The surface this nanobody covers is a stretch of beta strands and adjoining loops, where a few aromatic rings sit among many serines and threonines. It belongs to a PEP-CTERM protein-sorting domain-containing protein from Pseudomonadota. The structures and binding effects described here, however plausible, are computed predictions and not measurements.

Target sequence: MRTCKKTAQAVMGFTVALLAGNALAAIPAPLVGTYLTYTFITDPGLFGTASLVGDDLVFAPTAAFKATSANGAPGFKSQNVIVQVSINDAYLSTLALSSFSLSEGGSYSLSGTSATAGATGYLSALDIEGTTANSLSGSITASGLGVPGTHAWTGAAGIALPGTGWGGADGVVSSVKLTLSNQLFATTGPNSAAEIWKDAVNLHVATSPIPEAETYAMMLAGLGLVGFMARRRARLPA

Starting nanobody: QVQLQESGGGLVQPGGSLRLSCAASGTLEGLPLMGWYRQAPGKERELVASITIDGDANYAESVEGRFTISRDNVKNTLYLQMNSLKPEDTAMYYCRDYQSESWGQGTQVTVSS

A model of the two together, with the target as the first chain:
Amino acid sequence: MRTCKKTAQAVMGFTVALLAGNALAAIPAPLVGTYLTYTFITDPGLFGTASLVGDDLVFAPTAAFKATSANGAPGFKSQNVIVQVSINDAYLSTLALSSFSLSEGGSYSLSGTSATAGATGYLSALDIEGTTANSLSGSITASGLGVPGTHAWTGAAGIALPGTGWGGADGVVSSVKLTLSNQLFATTGPNSAAEIWKDAVNLHVATSPIPEAETYAMMLAGLGLVGFMARRRARLPA
Amino acid sequence: QVQLQESGGGLVQPGGSLRLSCAASGTLEGLPLMGWYRQAPGKERELVASITIDGDANYAESVEGRFTISRDNVKNTLYLQMNSLKPEDTAMYYCRDYQSESWGQGTQVTVSS
């Protein structure tokens, strides 16, 4: 079986020695959207296959992203993924990053008198463009949990970037390192069962326009001059 | 790396009480699920009680009604109040954090007349 599957990989990728097996090909190639590029720093792991819907980053979680418990033995599953989101080169002078929204969901099942399932986690953003390591985080708020039987649950987290302090010297945020942190858990007493699993994760990254560089520079120079002259006059108030 | 430190064990008479504590350090986030385990000589480690970050607790049948698990999320400290102690509760008691899969070093509880 060396002819069809390995021919292209053997020609271009044989220096990688078959990438040392399937586990070592775990960090995906960058995903390039219209306005945004996502570059993975870590293996998505239990988040599963990543893809784009428009410029949204979407994960298809694996079946293993599931926590189960029956008759006392707790279940726990955790995964973090770190991904850098950047404005594409063609738009660096026209767009800035403004906010990040995580939405996720799945199903759970509770039976018996003592069964609990839950989901926790965070969306976190790190400014990688300045000398100050600014960061923000938003906890995942889970909804629809706690009802006996089989039901859906949803989770959401959000981050809005501040108007100042991010983006280095020019204050325009073009790249951010995001951490998606998720945990699922299930606990039970006697004669009880619980499970919870994740079906979908969607990350929406909002952009906002920035003024044309020439216009902005001329406007600031003009306002600076007007402000300087007005400040001289403001020392003579009514 | 989460580090766990148990305390509060000791020698007590049957019917007595002890309160175990487990201080967690080395974490920036809340711990979603924690538990107490125990291991008697020659036996496997067994779950005693578990508690979620929201305070939902579950107990082994052998200790239900006598033991109470609780936590302080501000101090990142897990507790086990053990009342009506029996000789069969004699064991090394261990704290566990499920997210990091960390164990403490254990604290000995001995119940004898």

Numbering runs sequentially along each chain, not by an antibody scheme. The binder's loops CDR1 and CDR3 meet around the target's F76 and Q183, with CDR1 also reaching the target's Y122 and F185. CDR2 lies against a more polar patch that includes target residues S114, T116 and T187. Each mutant is made from, and compared with, the best design so far, called the reference.

## Mutant 1: P32S, S50D, Y98N

P32 in CDR1 rests on the target's F76, Q183 and F185. S50 in CDR2 grazes the target's P74 and T187, and Y98 in CDR3 lies against its P74 and F76.

This mutant is one to drop, predicted to bind far worse. It has no reliable bound pose, so new contacts can't be read. Replacing two rings with small polar groups while adding a charge could undo the packing, but the effects can't be separated.

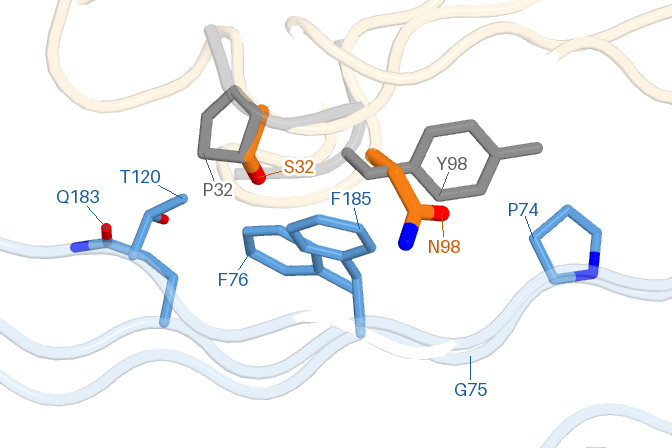
Y98N and P32S overlaid on the reference pose near target F76, Q183 and F185, with old side chains gray, new ones orange and target residues blue. The close-ups each come from a single predicted structure, whose polar contacts are dashed; the text counts only contacts that most of the models share.

## Mutant 2: N58R

N58 in CDR2 hydrogen-bonds to the target's S114, T187 and G189 backbone, and touches its T188.

N58R is predicted to be an affinity-reducing change and is set aside. Arginine still touches target T188, and both it and the binder's D56 gain hydrogen bonds to target T116. The original bonds are gone, however, probably because arginine is too long to make them.

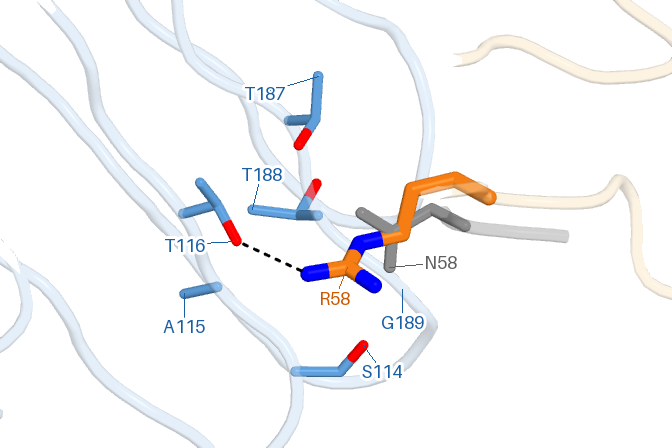
N58R beside target S114, T116, T187, T188 and G189.

## Mutant 3: Y59H

Y59 in CDR2 only brushes the target's P190.

With Y59H, affinity will probably stay put, and the reference stands. Histidine makes no lasting contact with the target, suggesting that the tyrosine's glancing touch contributes little.

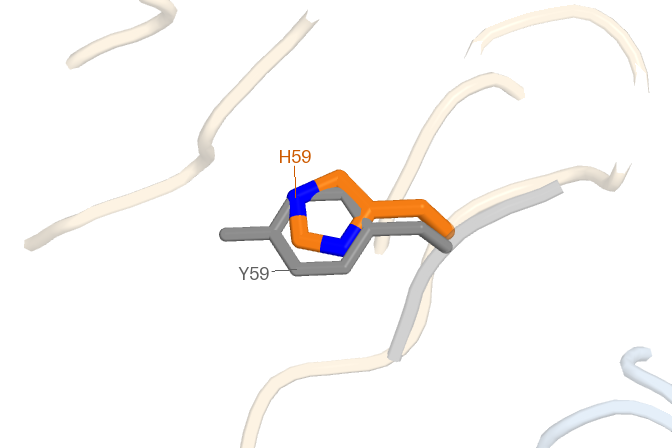
Y59H, with no target residue close enough to draw.

## Mutant 4: P32G

This mutation removes the CDR1 proline ring that sits against the target's F76, Q183 and F185.

Introducing P32G sharply decreases predicted affinity, so proline stays. No convincing pose emerges. Glycine takes away both a packing surface and a backbone restraint, and either loss could be responsible.

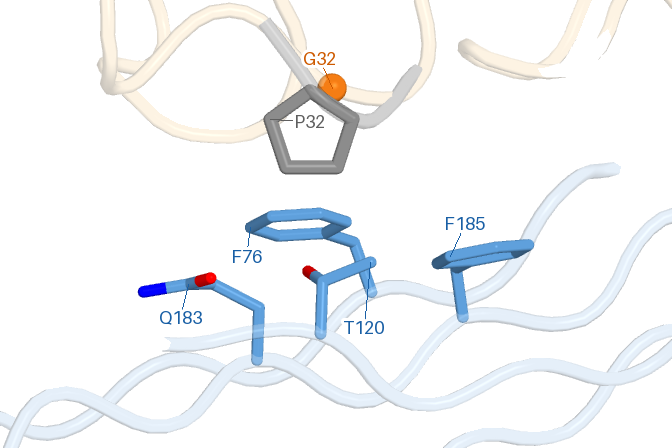
P32G overlaid on the reference pose, with target F76, T120, Q183 and F185.

## Mutant 5: E29W

E29 in CDR1 leans on the target's Y122.

In the presence of E29W, modelled binding appears enhanced, and this becomes the reference. Tryptophan packs against target Y122, hydrogen-bonds to it and extends to target S137. A broad ring system likely covers this spot better than a flexible, charged glutamate.

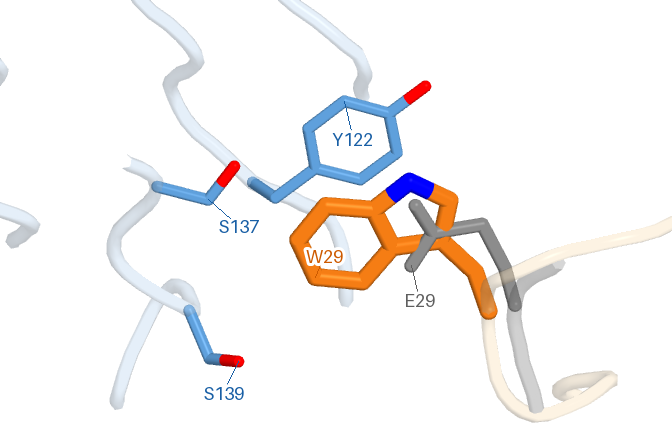
E29W beside target Y122, S137 and S139.

## Mutant 6: L33R, D56F, Y98E

L33 in CDR1 contacts the target's F76 and T187, D56 in CDR2 its T116, and the binder's Y98 its P74 and F76.

If these mutations are made, binding is likely to be far poorer, and none is kept. The binder can't be placed with confidence. Putting charges around the target's nonpolar F76 is a plausible cause, though D56F may also contribute.

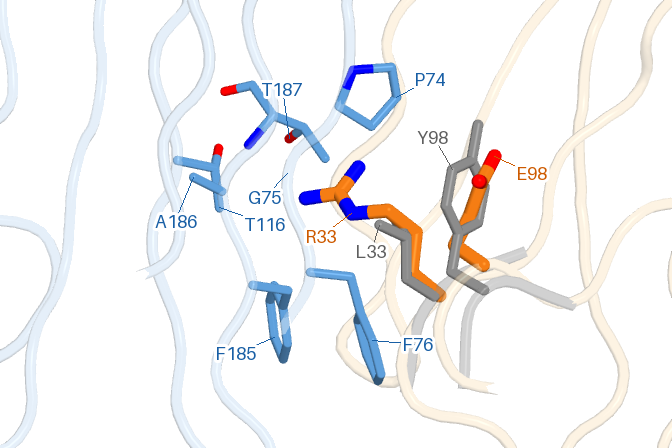
L33R and Y98E overlaid on the reference pose near target P74, F76 and T187.

## Mutant 7: Y98I

Here the binder's Y98, whose ring meets the target's P74 and F76, changes alone.

The Y98I mutant is discarded, with far weaker predicted binding and no dependable pose. Hydrophobicity alone seems insufficient, perhaps because a short, branched chain can't replace a flat ring.

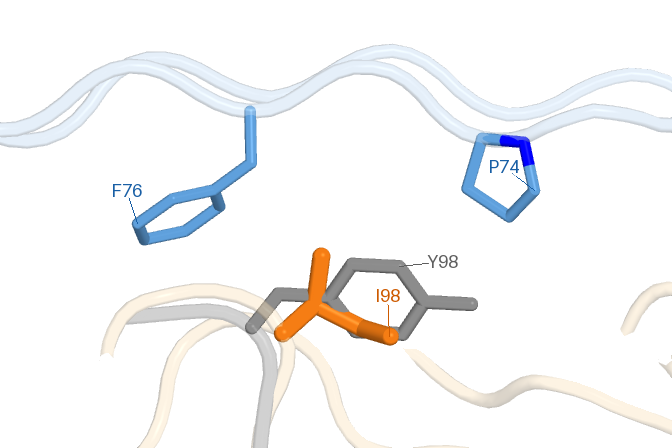
Y98I overlaid on the reference pose, with target P74 and F76.

## Mutant 8: W29L

The reference's W29 spans the target's Y122 and S137, hydrogen-bonding to the former.

W29L is computed to be an affinity-reducing change, so tryptophan remains. Leucine still touches target Y122 but loses the hydrogen bond and the contact with target S137. The position appears to reward reach or ring area beyond simple greasiness.

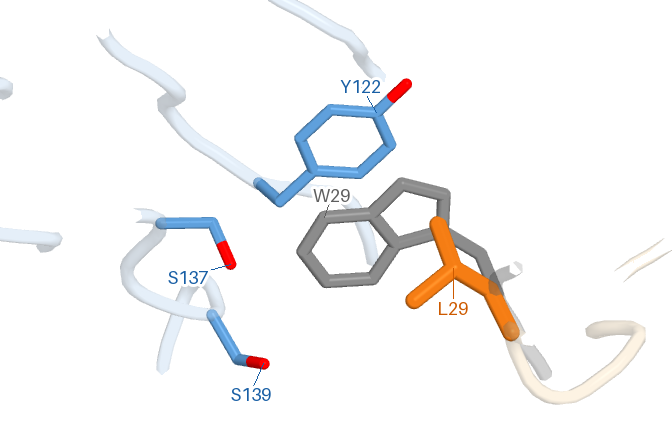
W29L beside target Y122, S137 and S139.

## Mutant 9: W29F, D54L, Y98F

The binder's W29 covers target Y122 and S137, and its Y98 covers target P74 and F76. D54 in CDR2 has no consistent partner.

With these mutations, affinity will probably decrease, and the reference holds. Both phenylalanines keep their predecessors' packing partners, and the new leucine reaches target F185. The lost hydrogen bond to target Y122 may matter, but no single mutation can be blamed. A ring at binder position 98 does at least support a bound pose without its hydroxyl.

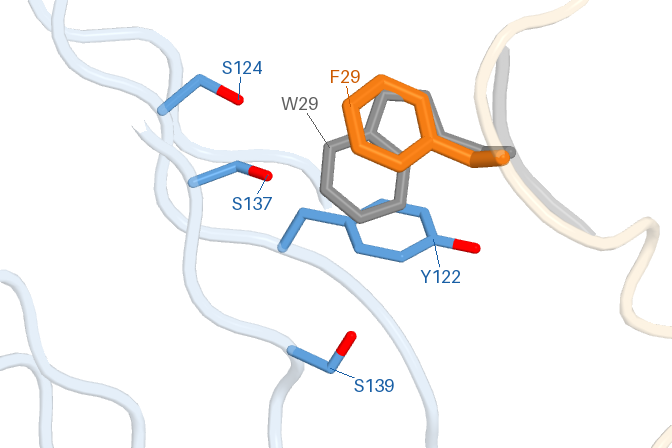
W29F beside target Y122, S124, S137 and S139.

## Mutant 10: Y98R

Arginine replaces the CDR3 tyrosine that lies on the target's P74 and F76.

Introducing Y98R greatly decreases expected affinity, and tyrosine stays. No trustworthy pose is found. Arginine has the length that isoleucine lacks, so the two results together suggest a need for an aromatic ring.

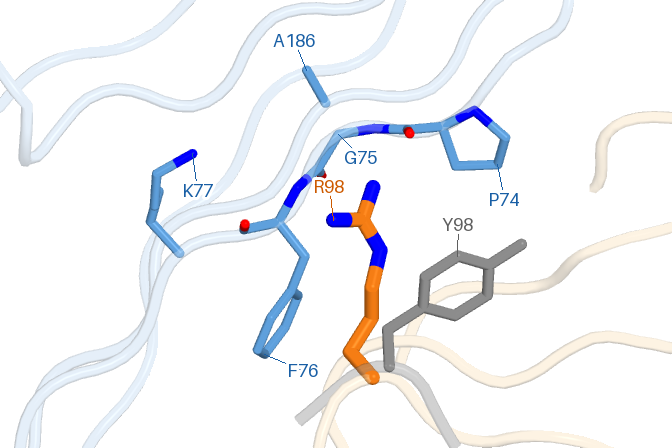
Y98R overlaid on the reference pose near target P74, F76 and K77.

## Mutant 11: L33I, D54E, N58Y

The binder's L33 sits against target F76 and T187, while its D54 makes no regular contact. Its N58 hydrogen-bonds to target S114, T187 and G189.

In the presence of these mutations, modelled binding appears severely diminished, and they are left behind. With no clear pose, the cause is uncertain. Tyrosine may be too bulky for asparagine's polar niche, and isoleucine's different branching may disturb the packing.

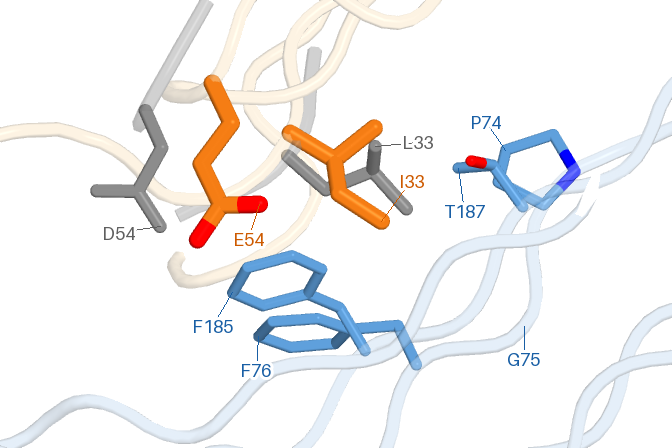
L33I and D54E near target F76, F185 and T187.

## Mutant 12: N58Q

This mutation adds one carbon to the binder's N58, the amide that bonds to target S114, T187 and the G189 backbone.

If N58Q is made, binding is likely to be better, so it joins E29W in the reference. Glutamine keeps the bonds to target S114 and G189 and the contact with T188, and now packs against target T187 without bonding to it. The contacts don't fully explain the gain, though a slightly longer amide may fit more comfortably where arginine overshoots.

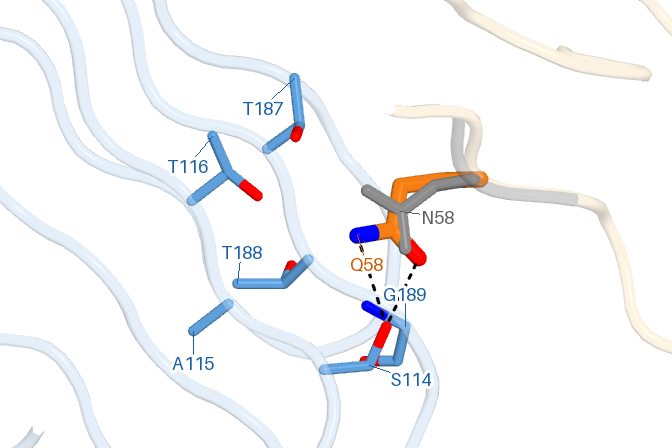
N58Q beside target S114, T187, T188 and G189.

## Mutant 13: M34L, S50T, D56V

M34 in CDR1 has no stable contact with the target. In CDR2, S50 skims the target's P74 and T187, and D56 rests on its T116.

This mutant is a keeper, predicted to bind better, and becomes the reference. Threonine now packs against target P74, valine stays on target T116, and leucine remains out of steady contact. Threonine's extra methyl may fill a gap, and valine may spare the cost of partly burying a charge, but the credit belongs to the set.

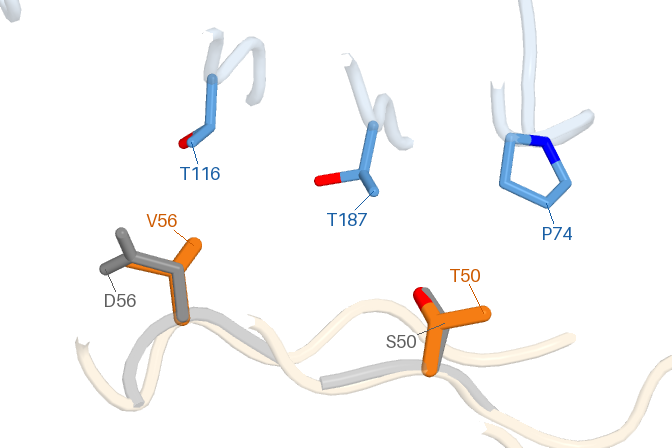
S50T and D56V beside target P74, T116 and T187.

## Mutant 14: P32Y, L33I, V56I

The binder's P32 and L33 together cover target F76, Q183, F185 and T187, while its V56 touches target T116.

The combination is predicted to be strongly affinity-reducing and is not kept. It yields no credible pose. Tyrosine may crowd the space that proline fits, although L33I, shared with mutant 11 and never tried alone, is also a suspect.

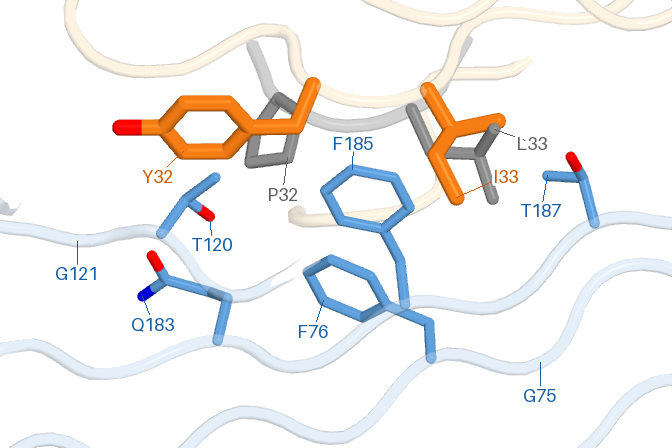
L33I and P32Y near target F76, Q183, F185 and T187.

## What the target wants

The best design carries E29W, M34L, S50T, D56V and N58Q. It has a confidently modelled interface and is predicted to bind far better than the starting nanobody.

Final sequence: QVQLQESGGGLVQPGGSLRLSCAASGTLWGLPLLGWYRQAPGKERELVATITIDGVAQYAESVEGRFTISRDNVKNTLYLQMNSLKPEDTAMYYCRDYQSESWGQGTQVTVSS

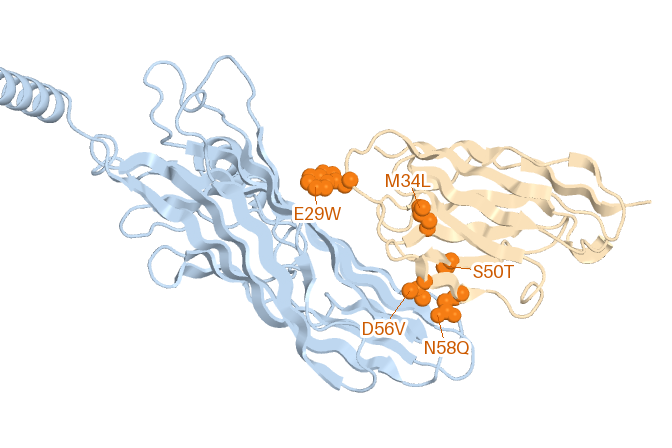
The final complex, with the target pale blue, the binder pale orange and side chains that differ from the start as orange spheres.

The predictions favor preserving the binder's P32, L33 and Y98 around the target's F76. Single mutations support the proline and the aromatic ring, while the case for leucine rests on contacts and combined mutations.

Around that core, they favor tryptophan at binder position 29, spanning target Y122 and S137. Its hydrogen bond is absent from the final model, so packing may be the more durable contribution. At binder position 58, they favor a neutral amide, preferably glutamine, bonding to target S114 and the G189 backbone. Small branched side chains at binder positions 50 and 56 are favored as a set with M34L.

The changes they argue against are removing the binder's P32, putting a nonaromatic residue at 98, shrinking W29 and placing a long, charged arginine at 58.